# A nanobody against the helix and sheet of a BLUF protein

The surface this nanobody covers is a stretch of helix near the target's C-terminus, together with the neighboring strands of a β-sheet. It mixes small hydrophobic side chains with polar and charged ones. The target is a BLUF domain-containing protein from Flavobacteriaceae.

Target sequence: MRYAISYVSSAKNNISEKEVEEILDSAEEYNNTGDITGLLLFSEGNFFQVIEGEEKKVRELFEDIKNDERHTNIIKLFEKPIHKPAFDGYRSDYVTENTKFNSAKLRDYHRHVEVLDTKTQQAVENVLRAFIY

Starting nanobody: QVQLQESGGGLVQAGGSLRLSCAASGNLNTNYEYGWYRQAPGKEREFVAGIIDFFEFYADSVKGRFTISRDNAKNTVYLQMNSLKPEDTAVYYCAAFDFEADKYYWGQGTQVTVSS

The predicted pose of the binder on its target:
Amino acid sequence: MRYAISYVSSAKNNISEKEVEEILDSAEEYNNTGDITGLLLFSEGNFFQVIEGEEKKVRELFEDIKNDERHTNIIKLFEKPIHKPAFDGYRSDYVTENTKFNSAKLRDYHRHVEVLDTKTQQAVENVLRAFIY
Amino acid sequence: QVQLQESGGGLVQAGGSLRLSCAASGNLNTNYEYGWYRQAPGKEREFVAGIIDFFEFYADSVKGRFTISRDNAKNTVYLQMNSLKPEDTAVYYCAAFDFEADKYYWGQGTQVTVSS
Repeated sequence: MRYAISYVSSAKNNISEKEVEEILDSAEEYNNTGDITGLLLFSEGNFFQVIEGEEKKVRELFEDIKNDERHTNIIKLFEKPIHKPAFDGYRSDYVTENTKFNSAKLRDYHRHVEVLDTKTQQAVENVLRAFIY
Repeated sequence: QVQLQESGGGLVQAGGSLRLSCAASGNLNTNYEYGWYRQAPGKEREFVAGIIDFFEFYADSVKGRFTISRDNAKNTVYLQMNSLKPEDTAVYYCAAFDFEADKYYWGQGTQVTVSS
């Protein structure tokens, strides 16, 4: 059974731009060599991520993510079984006010959101505002 | 289950400031999304600002003017509203969303009126 987990978190204080880029690049490389698809965004000190894959692997990866010292305040937005991935691969992006995030990437994420209870959809959409324009 | 009570609304001139308070019946939960919504006459309720722990997020129309914050010792969430405009006139509601239970809790609302 495939599974999806999505969360937001805060980067540790004093994290450098170079360290963020290394996190994004290494996550992209690591997850693409595994059977993990999804999206990792960083914007204004906060991470947003969704991971998809085989349930045991996804749950184990999330435990590793929760223990990663480079961020804190990890809040799980949802987790659920899925029939097929919403994403074709795994990608990461550094989002700034000078670079607008490609809304097409969020189209794939919204496939997870549209099947959630409408109140949960509202709560998740509120959080996404910190990562898009 | 949490009960929420707003205060701090009132009449203010355009360009002015107000601070709304939302008192929670118990300790603030780090896994809840606390937030402010507003409803102007004849319009649907819309999101204004939210906070999860210390992670803040805002509607585009209020970015740079409004600041949400929380005080765990007082079990209170605040909305600092600066540079107020007549279009900010609305009933403002405090809400909490429990991501574990998929449930919203709502306050009763407080009126904010911005005169030109």

Residues are numbered sequentially along each chain, not by an antibody scheme. All structures and outcomes here are computed predictions that no experiment has checked. Each variant is built on the best design so far, called the reference, and compared with it.

## CDR3 and the helix

The first variant has valine in place of Ala59 and tyrosine in place of Phe97. The binder's Ala59 grazes target Arg129, while its Phe97, in CDR3, rests on Lys119, Thr120 and Ala123 of the target helix. Predicted affinity goes down sharply. Val59 still only grazes Arg129, and Tyr97 trades packing against Thr120 for a hydrogen bond. The binder's Asp102 also comes close to target Asp117. Charge repulsion or a poorly accommodated hydroxyl may contribute, but the two replacements cannot be separated.

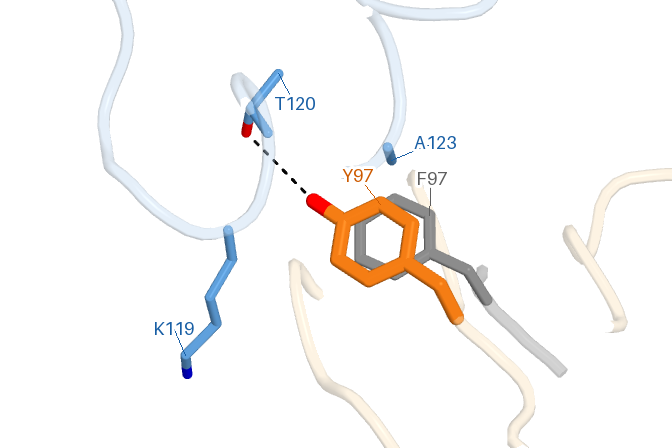
Tyrosine in place of Phe97 beside target Lys119, Thr120 and Ala123, with the old side chain gray, the new one orange and target residues blue. In every panel, a dashed line is a polar contact in that particular model; some don't hold up in repeat predictions, and the text doesn't count them.

Next comes leucine in place of Phe99, a CDR3 ring that bridges the target's strand residues Ile75 and Leu77 and its helix residue Ala123. Under this replacement, modelled binding is much worse. The model cannot place the binder with confidence. Leucine is hydrophobic too, but probably lacks the reach and flat face needed to span that gap.

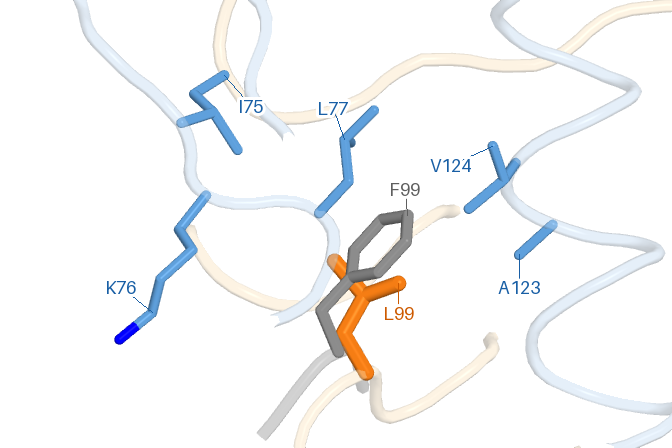
Leucine in place of Phe99, with target Ile75, Leu77 and Ala123.

Another variant puts tryptophan in place of Glu33 and glutamate in place of Phe97. Glu33, in CDR1, lies against target Ala123 and hydrogen-bonds to Asn126, next to Phe97's patch of helix. Per the model, the pair probably impairs recognition severely. No reliable pose emerges. A bulky ring at a polar contact or a charge at a packed one could each be responsible.

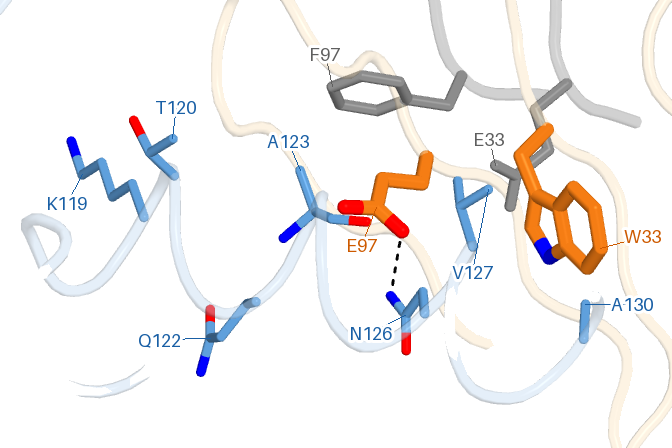
Tryptophan in place of Glu33 and glutamate in place of Phe97, with target Lys119, Thr120, Ala123 and Asn126.

The binder's Asp102 hydrogen-bonds to target Thr120. Glutamate in place of Asp102 is predicted to be beneficial for binding, and this variant becomes the reference. The hydrogen bond remains, so the contacts alone do not explain the gain. The extra methylene may let the carboxylate reach Thr120 more comfortably.

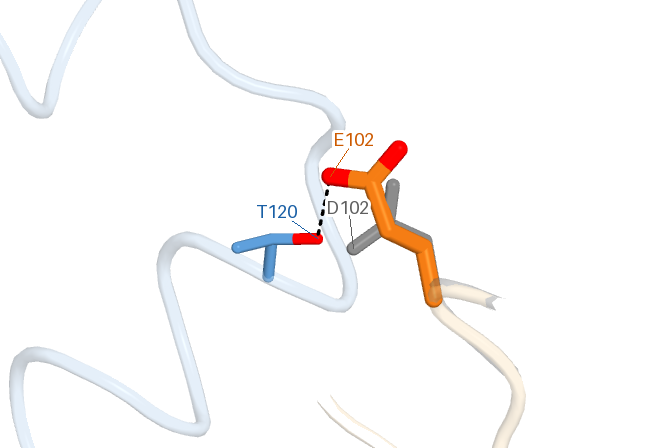
Glutamate in place of Asp102, with target Thr120.

## Where the sheet meets the helix

Phe55, in the binder's CDR2, sits among target Val8 and Asn46 on the sheet and Val127, Ala130 and Phe131 on the helix side. Tyrosine in place of Phe55 comes with glutamine in place of Ala59, near target Arg129, and tyrosine in place of Phe99, the bridging ring. Predicted affinity falls a long way.

The binder shifts. Tyr55 leaves the helix and hydrogen-bonds to target Ser10 and the backbone of Asn73, Gln59 meets target Tyr133, and Tyr99 exchanges target Ile75 for Val127. New salt bridges form, but the binder's Asn31 and Ile52 also lose hold of Ile75. The added polar contacts apparently do not repay the lost packing.

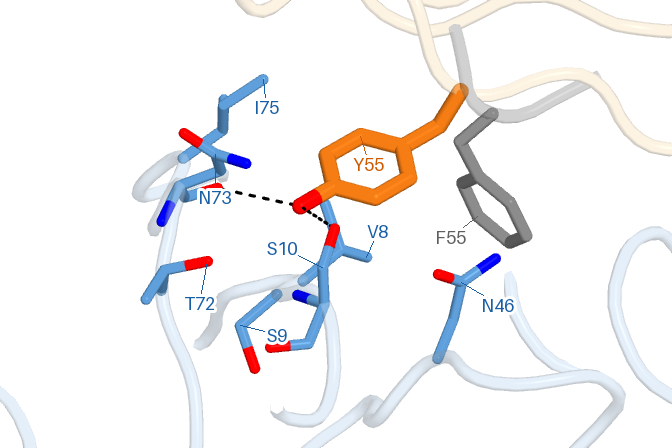
Tyrosine in place of Phe55, with target Val8, Ser10, Asn46, Asn73 and Ile75.

The next variant combines leucine in place of Ile52, isoleucine in place of Phe55 and leucine in place of Glu102. The old residues touch target Ile75, the pocket around Val8, and Thr120, respectively. Modelled binding is far worse, with no dependable pose. Leucine cannot make Glu102's hydrogen bond, though this variant alone cannot assign the blame.

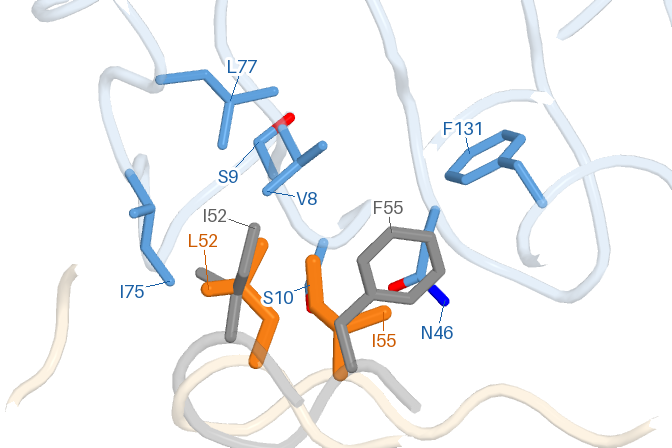
Leucine in place of Ile52 and isoleucine in place of Phe55, with target Val8, Asn46, Ile75 and Phe131.

Leucine in place of Phe97, on its own, changes the residue lying on target Lys119, Thr120 and Ala123. Per the model, it probably does serious harm to recognition. The complex no longer settles into a clear arrangement, which suggests that this patch needs a broad ring as well as hydrophobicity.

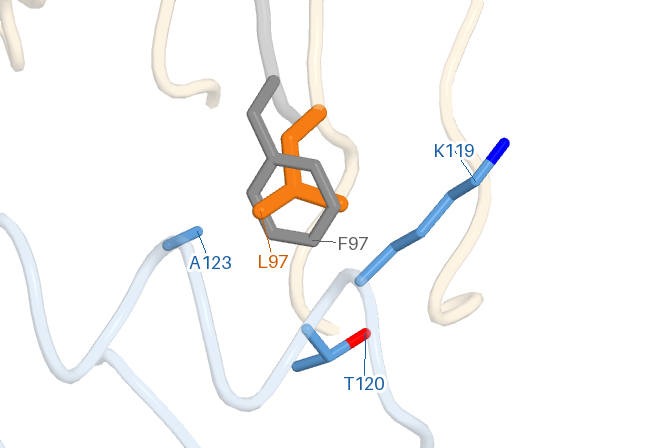
Leucine in place of Phe97, with target Lys119, Thr120 and Ala123.

Isoleucine in place of Phe99 brings a β-branched side chain to the bridge between target Ile75, Leu77 and Ala123. It is predicted to be strongly detrimental. As with leucine here, the pose is uncertain, and the likely shared problem is a side chain too small to fill the space.

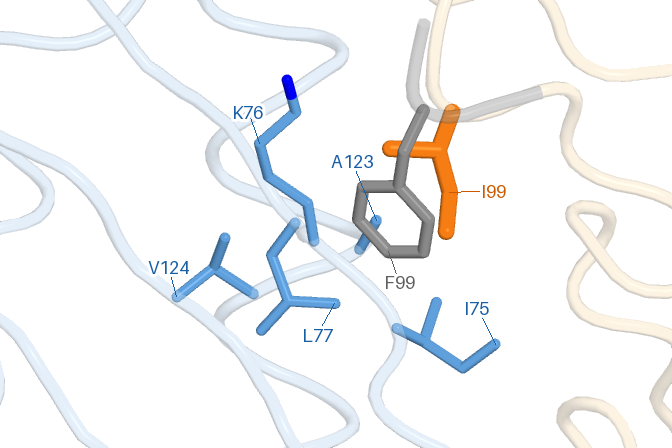
Isoleucine in place of Phe99, with target Ile75, Leu77 and Ala123.

A further variant has methionine in place of Glu33, histidine in place of Phe55 and tryptophan in place of Tyr104. Glu33 bonds to target Asn126, Phe55 occupies the Val8 pocket, and Tyr104 leans on target Lys119. Predicted affinity drops steeply.

The pose moves, and Met33 only brushes the helix, although Trp104 covers more of it. His55 withdraws from the helix and hydrogen-bonds to target Asn46 and the Asn73 backbone. The resemblance to Tyr55 hints that polar rings pull this loop out of position, but both come with other replacements.

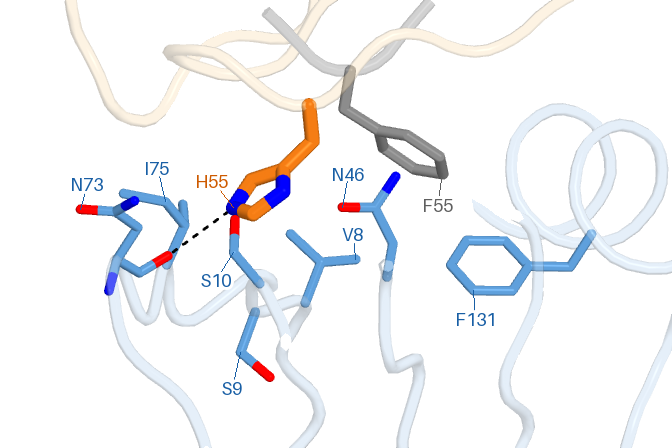
Histidine in place of Phe55, with target Val8, Ser10, Asn46 and Asn73.

Leucine in place of Ile52 and isoleucine in place of Phe55 now return with Glu102 retained, again changing the contacts with target Ile75 and the Val8 pocket. Modelled binding is better, and both replacements enter the reference.

Leu52 touches target Val127 as well as Ile75, and Ile55 keeps Val8 and Asn46. The binder's Phe57 spreads onto target Arg129 and Ala130, while its Asn31 leaves Ile75. The smaller residue at 55 may let its neighbors settle against the helix, though the credit belongs to the pair. This variant differs from the earlier triple only at position 102, so leucine there accounts for that predicted loss.

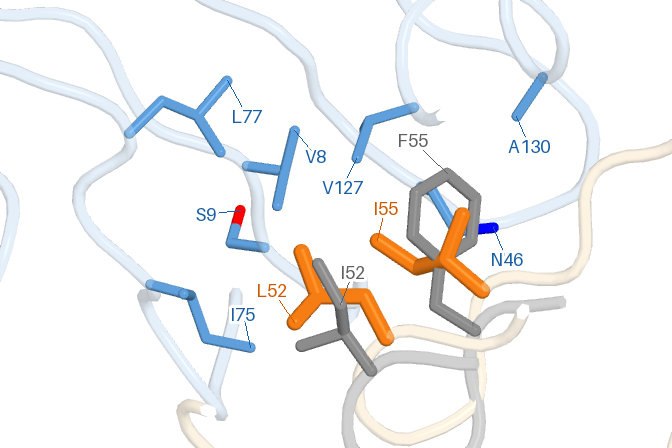
Leucine in place of Ile52 and isoleucine in place of Phe55, with target Val8, Asn46, Ile75 and Val127.

## The flanks of CDR2

The binder's Phe57 now covers target Asn126, Val127, Arg129 and Ala130. Per the model, tryptophan in place of Phe57 probably impairs recognition greatly. Trp57 keeps those contacts and adds a hydrogen bond to the Asn126 backbone, but the binder's Asp53 loses target Asn73 and its Glu102 loses the bond to Thr120. The larger ring may nudge the binder enough to break distant contacts.

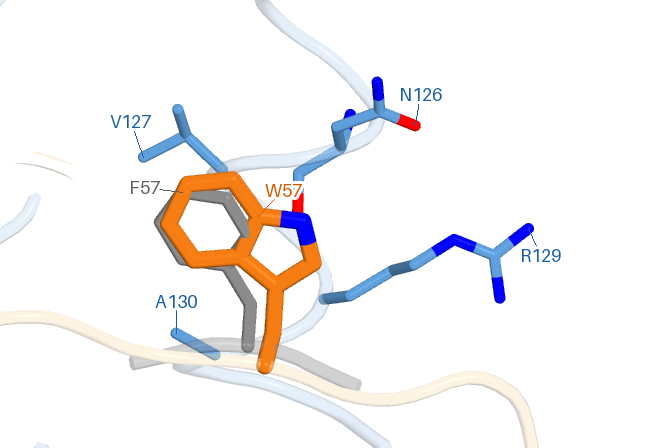
Tryptophan in place of Phe57, with target Asn126, Val127, Arg129 and Ala130.

The binder's Asp53 touches and hydrogen-bonds to Asn73, in a target loop. Threonine in place of Asp53 is predicted to be roughly neutral, so the reference stands. Thr53 gives up the bond but lies against Asn73 and Ile75, perhaps an even trade.

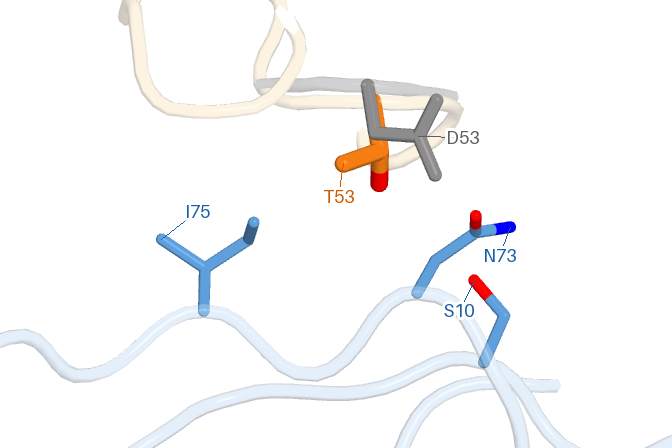
Threonine in place of Asp53, with target Ser10, Asn73 and Ile75.

Glutamine in place of Tyr58 alters a binder residue that only skims target Arg129. Predicted affinity stays about the same, and the replacement is not kept. Gln58 is equally peripheral, which probably explains the indifference.

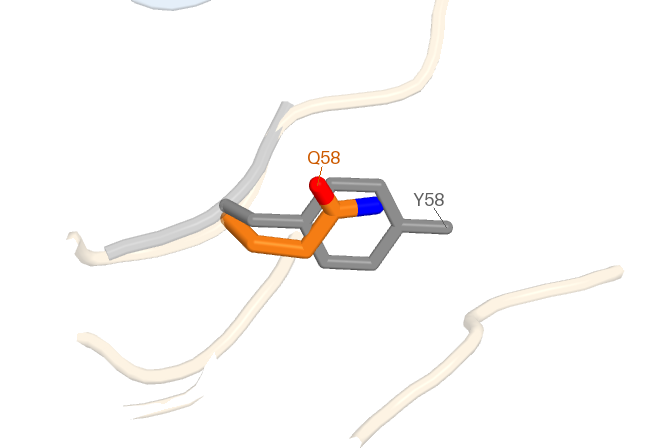
Glutamine in place of Tyr58, with no target residue close enough to draw.

Leucine in place of Phe57 is paired with tryptophan in place of Tyr104, changing the residues over target Asn126 to Ala130 and against Lys119. Modelled binding is much worse. Leu57 loses Arg129 and Ala130, while Trp104 gains Gln122, Ala123 and a hydrogen bond to the Lys119 backbone. The binder's Glu102 loses its bond to target Thr120 and approaches the like-charged Asp117. Either replacement could cause that unfavorable move.

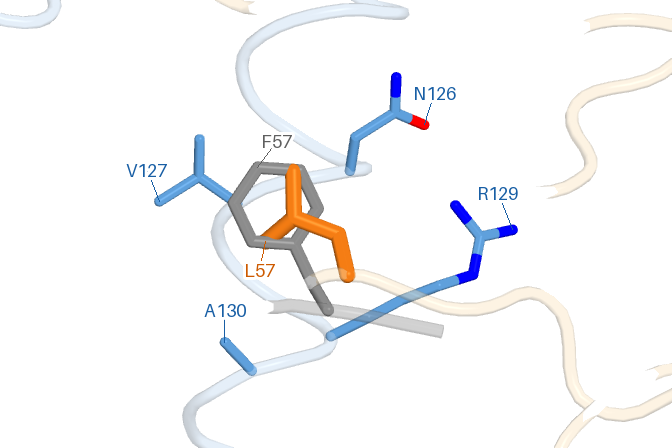
Leucine in place of Phe57, with target Asn126, Val127, Arg129 and Ala130.

Serine in place of Asp53 revisits the hydrogen bond to target Asn73. Per the model, it probably leaves recognition intact, and the reference is unchanged. Ser53 makes only glancing contact with Asn73 and Ile75, so the aspartate's bond seems to be worth little.

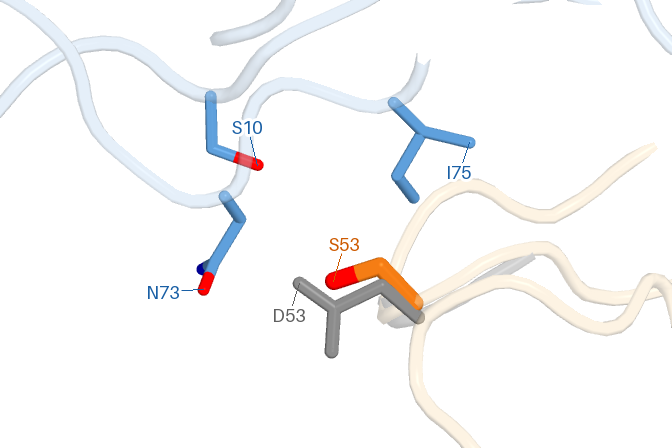
Serine in place of Asp53, with target Ser10, Asn73 and Ile75.

## CDR1 and the tip of CDR2

Valine in place of Glu33 changes the binder residue that rests on target Ala123 and bonds to Asn126. It is predicted to be highly detrimental, and the model finds no trustworthy pose. Valine, like methionine, cannot supply the carboxylate, and tryptophan differs greatly in shape too. Glutamate's combination of reach and hydrogen bonding is probably what this site needs.

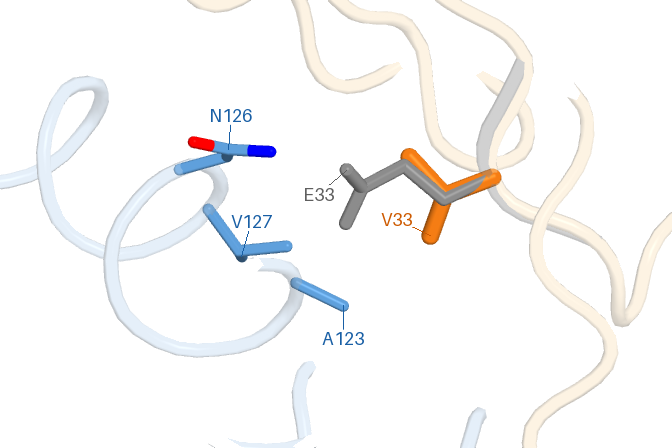
Valine in place of Glu33, laid onto the reference pose, with target Ala123, Asn126 and Val127.

Aspartate in place of Thr30, threonine in place of Asp53 and valine in place of Phe54 arrive together. Thr30 grazes target Ile75, Asp53 bonds to Asn73, and Phe54 has no consistent contact. Predicted affinity goes up, and all three are carried forward.

Thr53 rests on target Asn73 and Ile75, Asp30 grazes Ile75, and Val54 brushes Ser10 and Asn73. The binder's Lys63 also nears target Lys100, a like charge. These contacts do not explain the gain. Since Thr53 alone is about neutral in the model, the other replacements or the combination presumably matter.

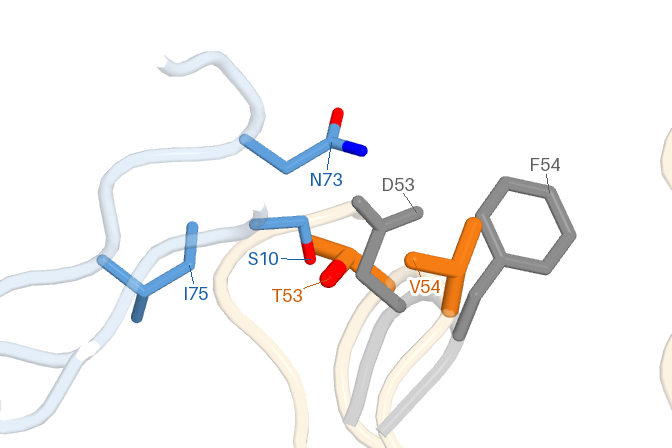
Threonine in place of Asp53 and valine in place of Phe54, with target Ser10, Asn73 and Ile75.

## The interface as a whole

That variant is the best design overall. It carries Asp30, Leu52, Thr53, Val54, Ile55 and Glu102, has a confidently modelled interface, and is predicted to bind far better than the starting nanobody.

Final sequence: QVQLQESGGGLVQAGGSLRLSCAASGNLNDNYEYGWYRQAPGKEREFVAGILTVIEFYADSVKGRFTISRDNAKNTVYLQMNSLKPEDTAVYYCAAFDFEAEKYYWGQGTQVTVSS

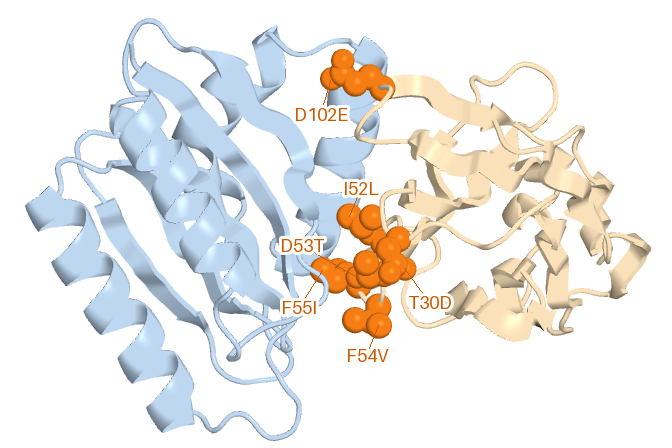
The final complex, with the target pale blue, the binder pale orange and side chains that differ from the start as orange spheres.

Against this target, the predictions favor phenylalanine at three binder positions: 97 on the helix around target Thr120, 99 between Leu77 and Ala123, and 57 over Asn126 to Ala130. They favor glutamate at binder positions 33 and 102, hydrogen-bonded to target Asn126 and Thr120. On the sheet, the binder's Leu52 and Ile55 are preferred as a pair, against target Ile75 and Val8. The framework's Tyr37 and Phe47 also meet target Asn126, but are never varied. Binder position 53 accepts small polar side chains, and 58 tolerates glutamine.

The predictions argue against aliphatic residues at binder positions 97 and 99, hydrophobic ones at 33 and 102, and tryptophan at 57. Less firmly, they disfavor polar rings at 55 and any change that brings the acid at 102 toward target Asp117. An extra hydrogen bond is not worth pursuing here if it displaces the contacts that already hold the binder in position.